The target is the outer membrane protein assembly factor BamE from Alcaligenaceae: MKSLWRASLVALTLMLAACYSTGNAYNSNTAWLEPGVTTVADARLGLGAAPVTVYPQPDGGSIQVWHSSRALVPDAIYMERDLWLEFGPDQVLRQILRRSTS

The starting design is a 91-residue minibinder: SNKSKKKKELIKEAKEVVKEIDKAIKKVEKEAGDSKKAKKLIKKLKETKEDIQDLIDELEIALENGYYELDLENIKSILQKVYDYLQALLA

Predicted starting complex, target first:
């Protein structure tokens, strides 16, 4: 009698957990970023996350921003990271505007 | 400089936290190894270890290659809080 209701609750719970664990971080190893070589697609794939903000630029390029908030043990301690990348209209990285850890 | 000294101190402190995480993992495995709570805690300890190893890499890059925006005082506070938790767990 309750199987569809319970299955729906379990599926919703699993969906929320999956979204939460995949949505709040980018790969903090950024040494592979190379101006003149790295593309937008390369950055999104290598960072393992979509940017949280994209600022279109007048020349057809973009500034794209990644944010990471990682909970450390015991889960009440957070380490924050931000990465700001400038891309040209050819979608190639021009420079790293900001790289921060706090 | 003072910033370079601070970064070197934080690298040392972060490496010590990594060692304490390894000790904590072994203790949890030894004392409660099969429980669901123990497995969850071990997973979180391993994830924290990876994050702190990444922090060590960032600090080392900042020493060698110049600019990297690091909030050194907050990073020290974070490392101390994790260290204190680990000491309580290991006690």
């Amino acid at each position: 009698m309750k199987s569809l209701w319970r299955a729906s609750l379990v599926a919703l719970t699993l969906m929320l957990a999956a979204c939460y664990s995949t949505g709040n971080a980018y790969n903090s190893n950024t040494a592979w970023l190379e101006p003149g070589v790295t593309t937008v697609a390369d950055a999104r794939l290598g960072l393992g996350a979509a940017p949280v903000t994209v600022y279109p630029q007048p020349d057809g390029g973009s500034i794209q921003v990644w944010h990471s908030s990682r909970a450390l043990v015991p889960d009440a301690i957070y380490m924050e990271r931000d990465l700001w990348l400038e891309f040209g209209p050819d979608q190639v990285l021009r420079q790293i505007l900001r790289r921060s850890t706090s | 400089s003072n910033k370079s000294k601070k970064k070197k101190e934080l690298i040392k402190e972060a490496k010590e936290v990594v060692k304490e995480i390894d000790k904590a993992i072994k203790k949890v495995e030894k004392e409660a190894g099969d429980s669901k709570k123990a497995k969850k805690l071990i997973k979180k300890l391993k994830e924290t270890k990876e994050d702190i190893q990444d922090l060590i890499d960032e600090l080392e890059i900042a020493l060698e290659n110049g600019y990297y925006e690091l909030d050194l005082e907050n990073i020290k506070s974070i490392l101390q809080k994790v260290y204190d938790y680990l000491q309580a767990l290991l006690a």

The site spans BamE's strands and connecting loop from Arg70 to Arg81, another strand from Ile96 to Ser102, and the loop residues Ser28 and Asn29. The binder's second and third helices lie against the target's hydrophobic Leu72, Val73, Ile77 and Met79, while its acidic side chains pair with nearby target arginines. All structures and binding outcomes here are computational predictions, and none has been measured. Each variant is built on, and compared with, the working design, meaning the best one so far.

## I61S/Y67F

The first variant combines I61S in helix 2 with Y67F in the following loop, and it outperforms the starting design in silico. Binder position 61 has no lasting target contact as either residue. Neither does the binder's Tyr67, but Phe67 rests against the target's Ile96 and Leu97. Losing the hydroxyl plausibly suits the ring to these hydrophobic neighbours, though either edit could be responsible. Both carry forward.

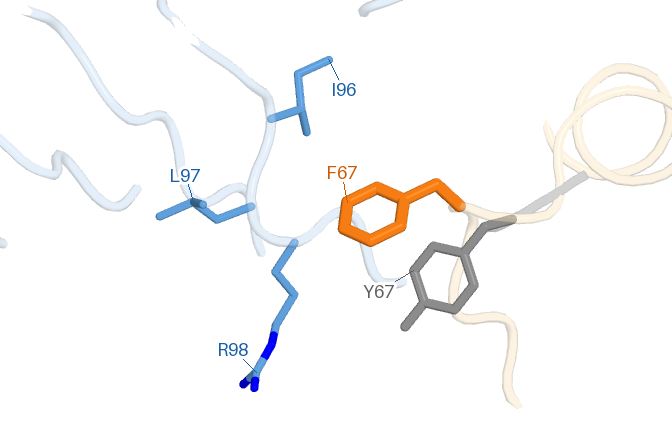
Y67F beside the target's Ile96, Leu97 and Arg98, with the old side chain in gray, the new one in orange and target residues in blue. Here and below, any dashes link polar atoms that lie close in one sampled model; the description keeps to bonds found in a majority of the models.

## G66E

G66E, in the same loop, is predicted to be helpful. Neither glycine nor glutamate holds a target contact here, and elsewhere the binder's Lys44 and Asp54 lose packing against the target's Ala71 and Ser28, respectively. The contacts do not explain the gain. Glu66 joins the working design.

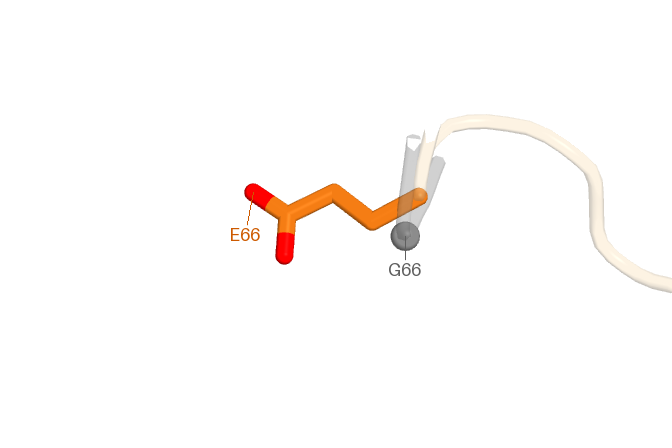
G66E, with no target residue near enough to draw.

## I52Y/Y85I

With I52Y in helix 2 and Y85I in helix 3, the variant underperforms badly in silico. In the working design, Ile52 grazes the target's Leu72, and Tyr85 covers the target's Val73 and Pro74. The variant cannot be placed reliably on BamE. A bulkier residue 52 might crowd the helices, or a smaller residue 85 might uncover the target loop. Both edits are dropped.

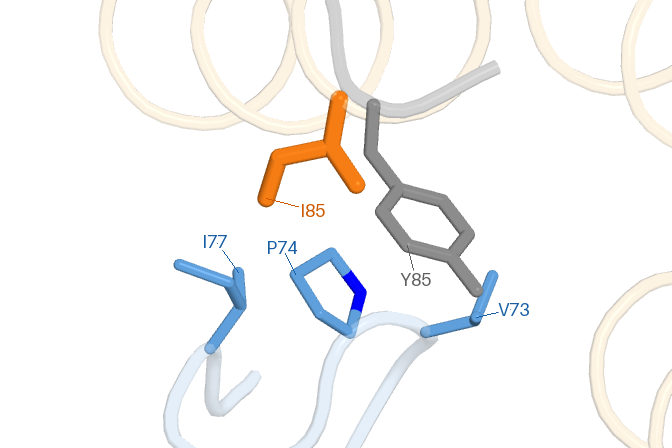
Y85I laid onto the working design's pose, near the target's Val73, Pro74 and Ile77.

## E58L

On its own, E58L in helix 2 is predicted to be very harmful. The binder's Glu58 forms a salt bridge with the target's Arg81 and a hydrogen bond with its Thr101. Leucine can make neither and simply leans on Thr101. New contacts elsewhere fail to compensate, which suggests that this spot needs the carboxylate. Glu58 stays.

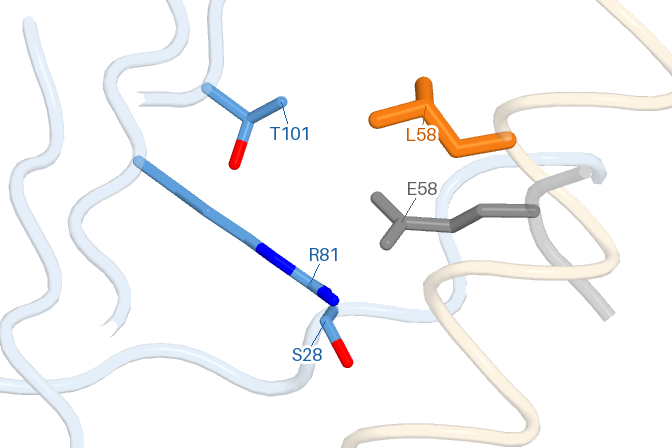
E58L with the target's Ser28, Arg81 and Thr101.

## D71L/V82R

The helix 3 pair D71L/V82R underperforms by a wide margin in silico. Beforehand, the binder's Asp71 shares a backbone hydrogen bond with the target's Thr101 and touches its Ser102, while the binder's Val82 sits against the target's Leu72. Afterwards, no dependable pose emerges. Putting a long, charged arginine into a hydrophobic contact is a plausible cause, but losing the aspartate may matter too. Neither edit is kept.

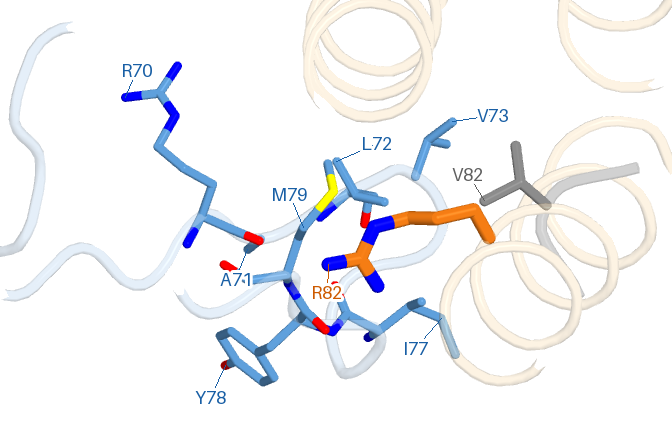
V82R overlaid on the working design's pose, with target residues including Leu72, Ile77 and Met79.

## L55E/N74Y

Combining L55E in helix 2 with N74Y in helix 3 is predicted to be strongly harmful. The binder's Leu55 normally meets the target's Met79, and its Asn74 only brushes the target's Ser102. The variant's placement is too uncertain to read new contacts from. Glutamate seems a poor partner for nonpolar methionine, although the bulky tyrosine could share the blame. The working design is unchanged.

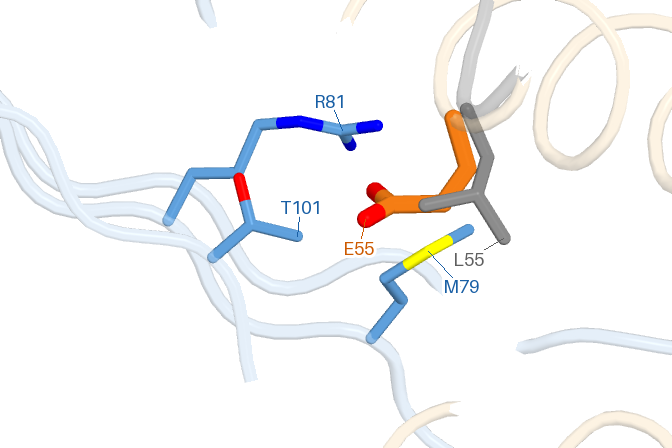
L55E laid onto the working design's pose, beside the target's Met79, Arg81 and Thr101.

## D54Y/F67H

Next come D54Y in helix 2 and F67H in the loop, which together underperform in silico. Binder residue 54 trades a hydrogen bond to the target's Ser28 for packing against Ser28 and Asn29. The binder's Phe67 by now has a backbone hydrogen bond with the target's Arg99, and histidine also bonds to that arginine. Other contacts appear, but the binder's Asp51 loses packing against the target's Arg70. The cost may lie in the lost acid or the more polar ring at 67, and both edits are set aside.

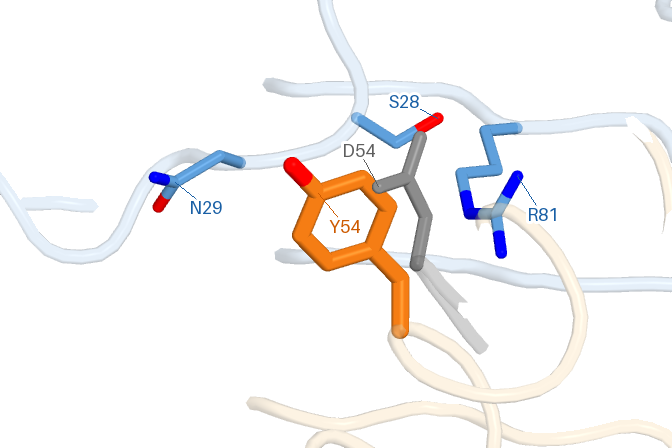
D54Y with the target's Ser28, Asn29 and Arg81.

## L41Y/D71L

Pairing L41Y in helix 2 with D71L in helix 3 is predicted to be very harmful. The binder's Leu41 just reaches the target's Val73, whereas Tyr41 finds no steady partner. The binder's Leu71 touches the target's Thr101 but lacks the backbone hydrogen bond that Asp71 makes. The pose shifts, breaking the salt bridge from the binder's Lys44 to the target's Asp75. Aspartate may help hold the backbone in position, though this pair cannot establish that. Both edits are discarded.

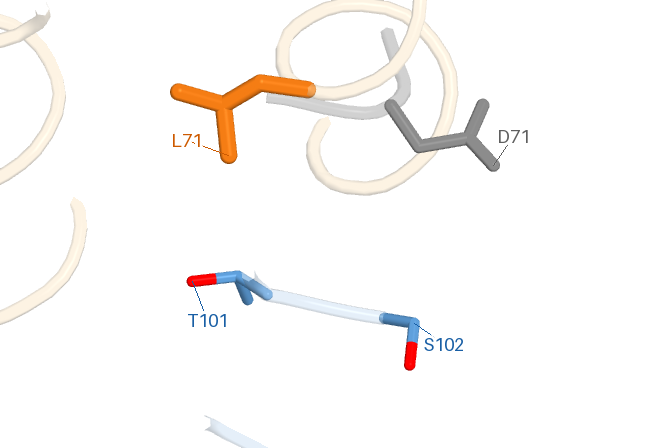
D71L next to the target's Thr101 and Ser102.

## I75L/I78V

I75L/I78V changes two helix 3 isoleucines and underperforms in silico. Binder residue 75 goes from skimming the target's Thr101 to lying against both Thr101 and Ser102, and binder residue 78 still meets the target's Ile77. These contacts offer no clear reason for the decline. Both isoleucines remain.

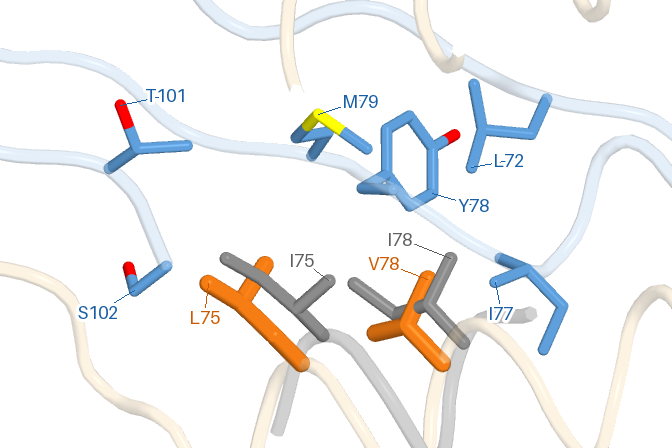
I75L/I78V among target residues including Ile77, Met79, Thr101 and Ser102.

## Y68F/D71K

The variant carrying Y68F in the loop and D71K in helix 3 underperforms severely in silico. In the working design, Tyr68 lies against the target's Arg99 and Asp71 bonds to the target's Thr101 backbone. With the edits, there is no trustworthy pose, and neither is retained. Reversing a charge near an arginine-bearing strand could be unfavourable. Since leucine at 71 also accompanies large losses, the missing aspartate is the simpler suspect.

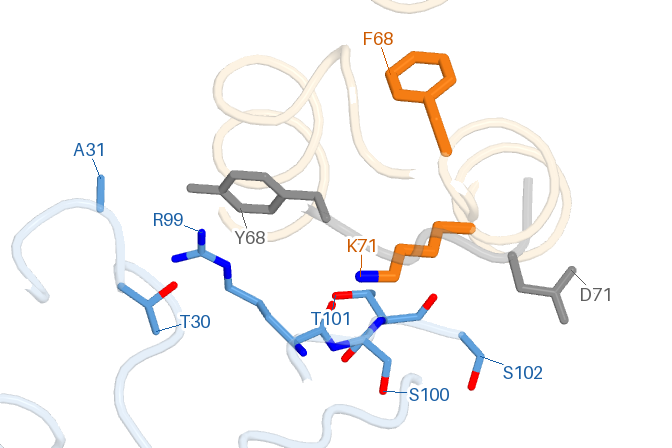
Y68F/D71K overlaid on the working design's pose, with target residues including Arg99, Ser100, Thr101 and Ser102.

## D51I/L70K

Together, D51I in helix 2 and L70K in helix 3 are predicted to be helpful. The binder's Ile51 gives up the aspartate's salt bridge to the target's Arg70 but still fits against that arginine and the target's Leu72. Binder residue 70 loses its faint contact with the target's Thr101.

The pose shifts as well: the binder's Asp54 settles against the target's Ser28 and Asn29, while its Leu55 leaves the target's Met79. A hydrophobic residue 51 may better suit Leu72 and the arginine's carbon chain, but the credit cannot be divided between the edits. Both enter the working design.

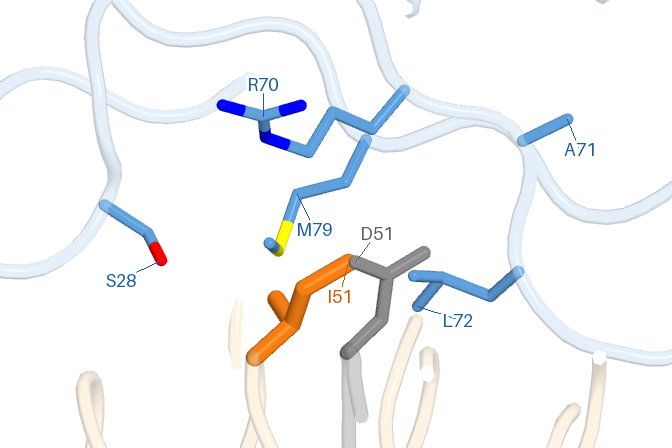
D51I with target residues including Arg70, Leu72 and Met79.

## I51V/F67W

I51V in helix 2 with F67W in the loop is predicted to be harmless, with no real gain. The binder's shorter Val51 keeps contact with the target's Arg70 but no longer reaches its Leu72. The binder's Trp67 lies against the target's Arg99, as Phe67 now does. Both positions appear to allow some change in hydrophobic size, unless the effects cancel. Ile51 and Phe67 stay.

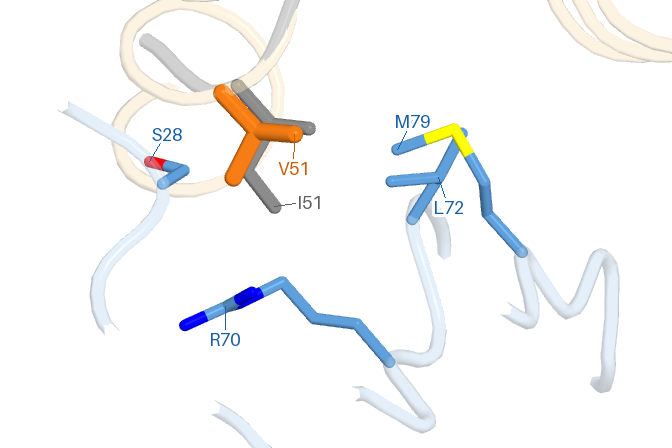
I51V near the target's Ser28, Arg70, Leu72 and Met79.

## F67Q

The single loop edit F67Q underperforms in silico. Where phenylalanine presses against the target's Arg99, glutamine hardly reaches it, and the binder's neighbouring Glu66 loses its packing there too. A large, mostly nonpolar ring probably gives the arginine a better surface, consistent with the tryptophan and histidine variants. Phe67 is retained.

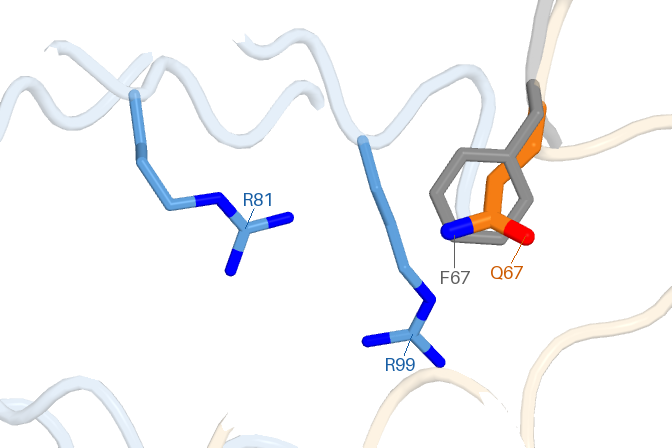
F67Q with the target's Arg81 and Arg99.

## E66Q

Removing a loop charge with E66Q makes little difference in silico. In the current pose, the binder's Glu66 touches the target's Ile96 and Arg99, making both a backbone hydrogen bond and a salt bridge with the arginine. Glutamine preserves the packing and backbone bond, and replaces the salt bridge with a hydrogen bond. The charge itself therefore seems dispensable. The working design keeps Glu66.

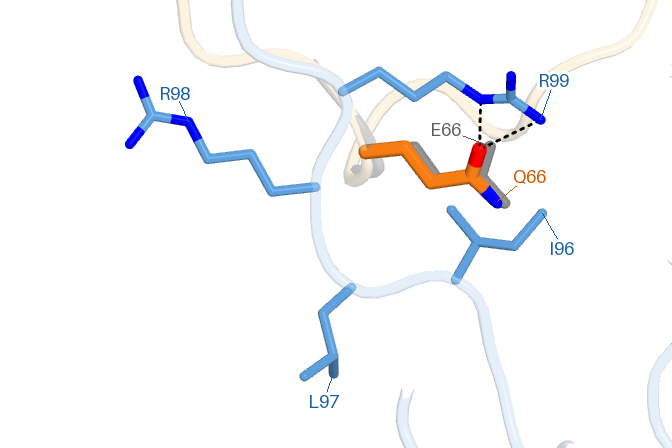
E66Q alongside the target's Ile96, Leu97, Arg98 and Arg99.

## N74V

In helix 3, N74V is predicted to be harmless but no improvement. The binder's Asn74 hydrogen-bonds to the target's Thr101 backbone and nestles against Thr101 and Ser102. Valine keeps only the packing, suggesting that this hydrogen bond contributes little on balance. The edit is not carried forward.

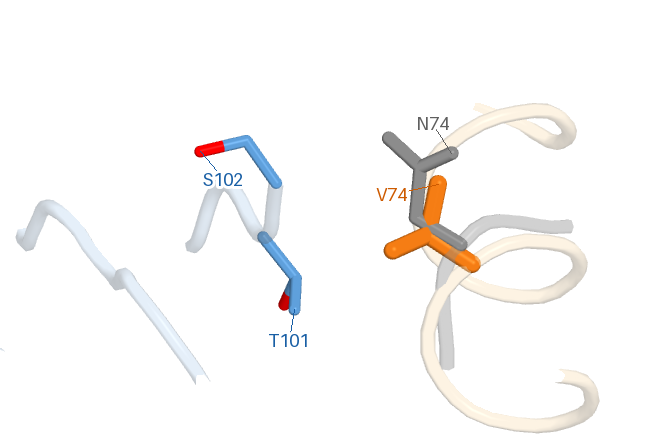
N74V beside the target's Thr101 and Ser102.

## L41Y/D54E

The helix 2 pair L41Y/D54E performs about level with the working design in silico. Binder residue 41 only grazes the target's Val73 either way. The binder's Glu54 keeps the hydrogen bond to the target's Ser28, loses contact with its Asn29 and gains a salt bridge with its Arg70, perhaps an even trade. Tolerance of Tyr41 here points to D71L as the problem in L41Y/D71L, although the background differs. Neither edit is adopted.

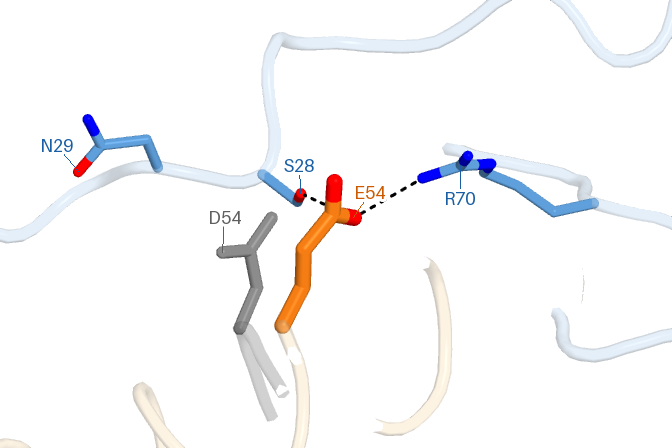
D54E with the target's Ser28, Asn29 and Arg70.

## What BamE wants from a binder

The best design carries D51I/I61S/G66E/Y67F/L70K and far outperforms the starting design in silico, with a confidently predicted interface.

Its sequence is: SNKSKKKKELIKEAKEVVKEIDKAIKKVEKEAGDSKKAKKLIKKLKETKEIIQDLIDELESALENEFYEKDLENIKSILQKVYDYLQALLA

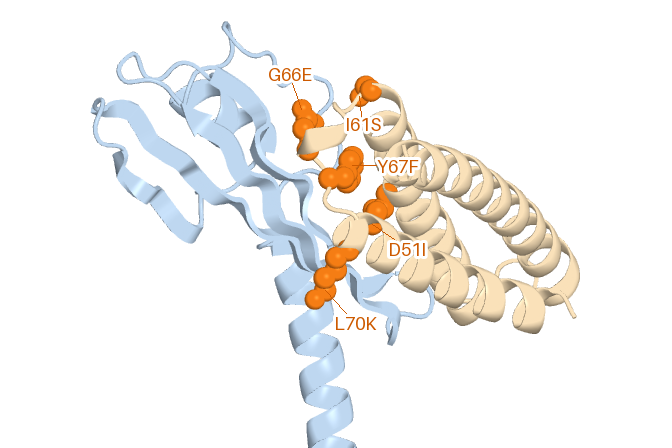
The whole final complex, with BamE in pale blue, the binder in pale orange and side chains that differ from the start as orange spheres.

The predictions favor a largely hydrophobic face over the target's Leu72, Val73, Pro74, Ile77 and Met79, supplied by the binder's Leu45, Ile51, Ile78, Val82 and Tyr85. Beside it, the binder's Lys44 and Thr48 hydrogen-bond to the target backbone, and its Lys44 pairs with the target's Asp75.

Single edits give the clearest guidance. They favor glutamate at binder position 58, facing the target's Arg81 and Arg99, and a hydrophobic aromatic ring at 67, against that same Arg99. Binder position 66 does equally well with glutamate or glutamine, and 74 with asparagine or valine. Paired edits suggest, less firmly, a branched hydrophobic residue at 51, an acid at 54 near the target's Ser28, and aspartate at 71, which finally engages the target's Arg98 and Thr101.

The predictions argue against leucine at binder position 58 and glutamine at 67. On the evidence of pairs, they also discourage replacing the binder's Asp71, putting charge at 55 or 82, and reshaping its packing with I52Y/Y85I or I75L/I78V.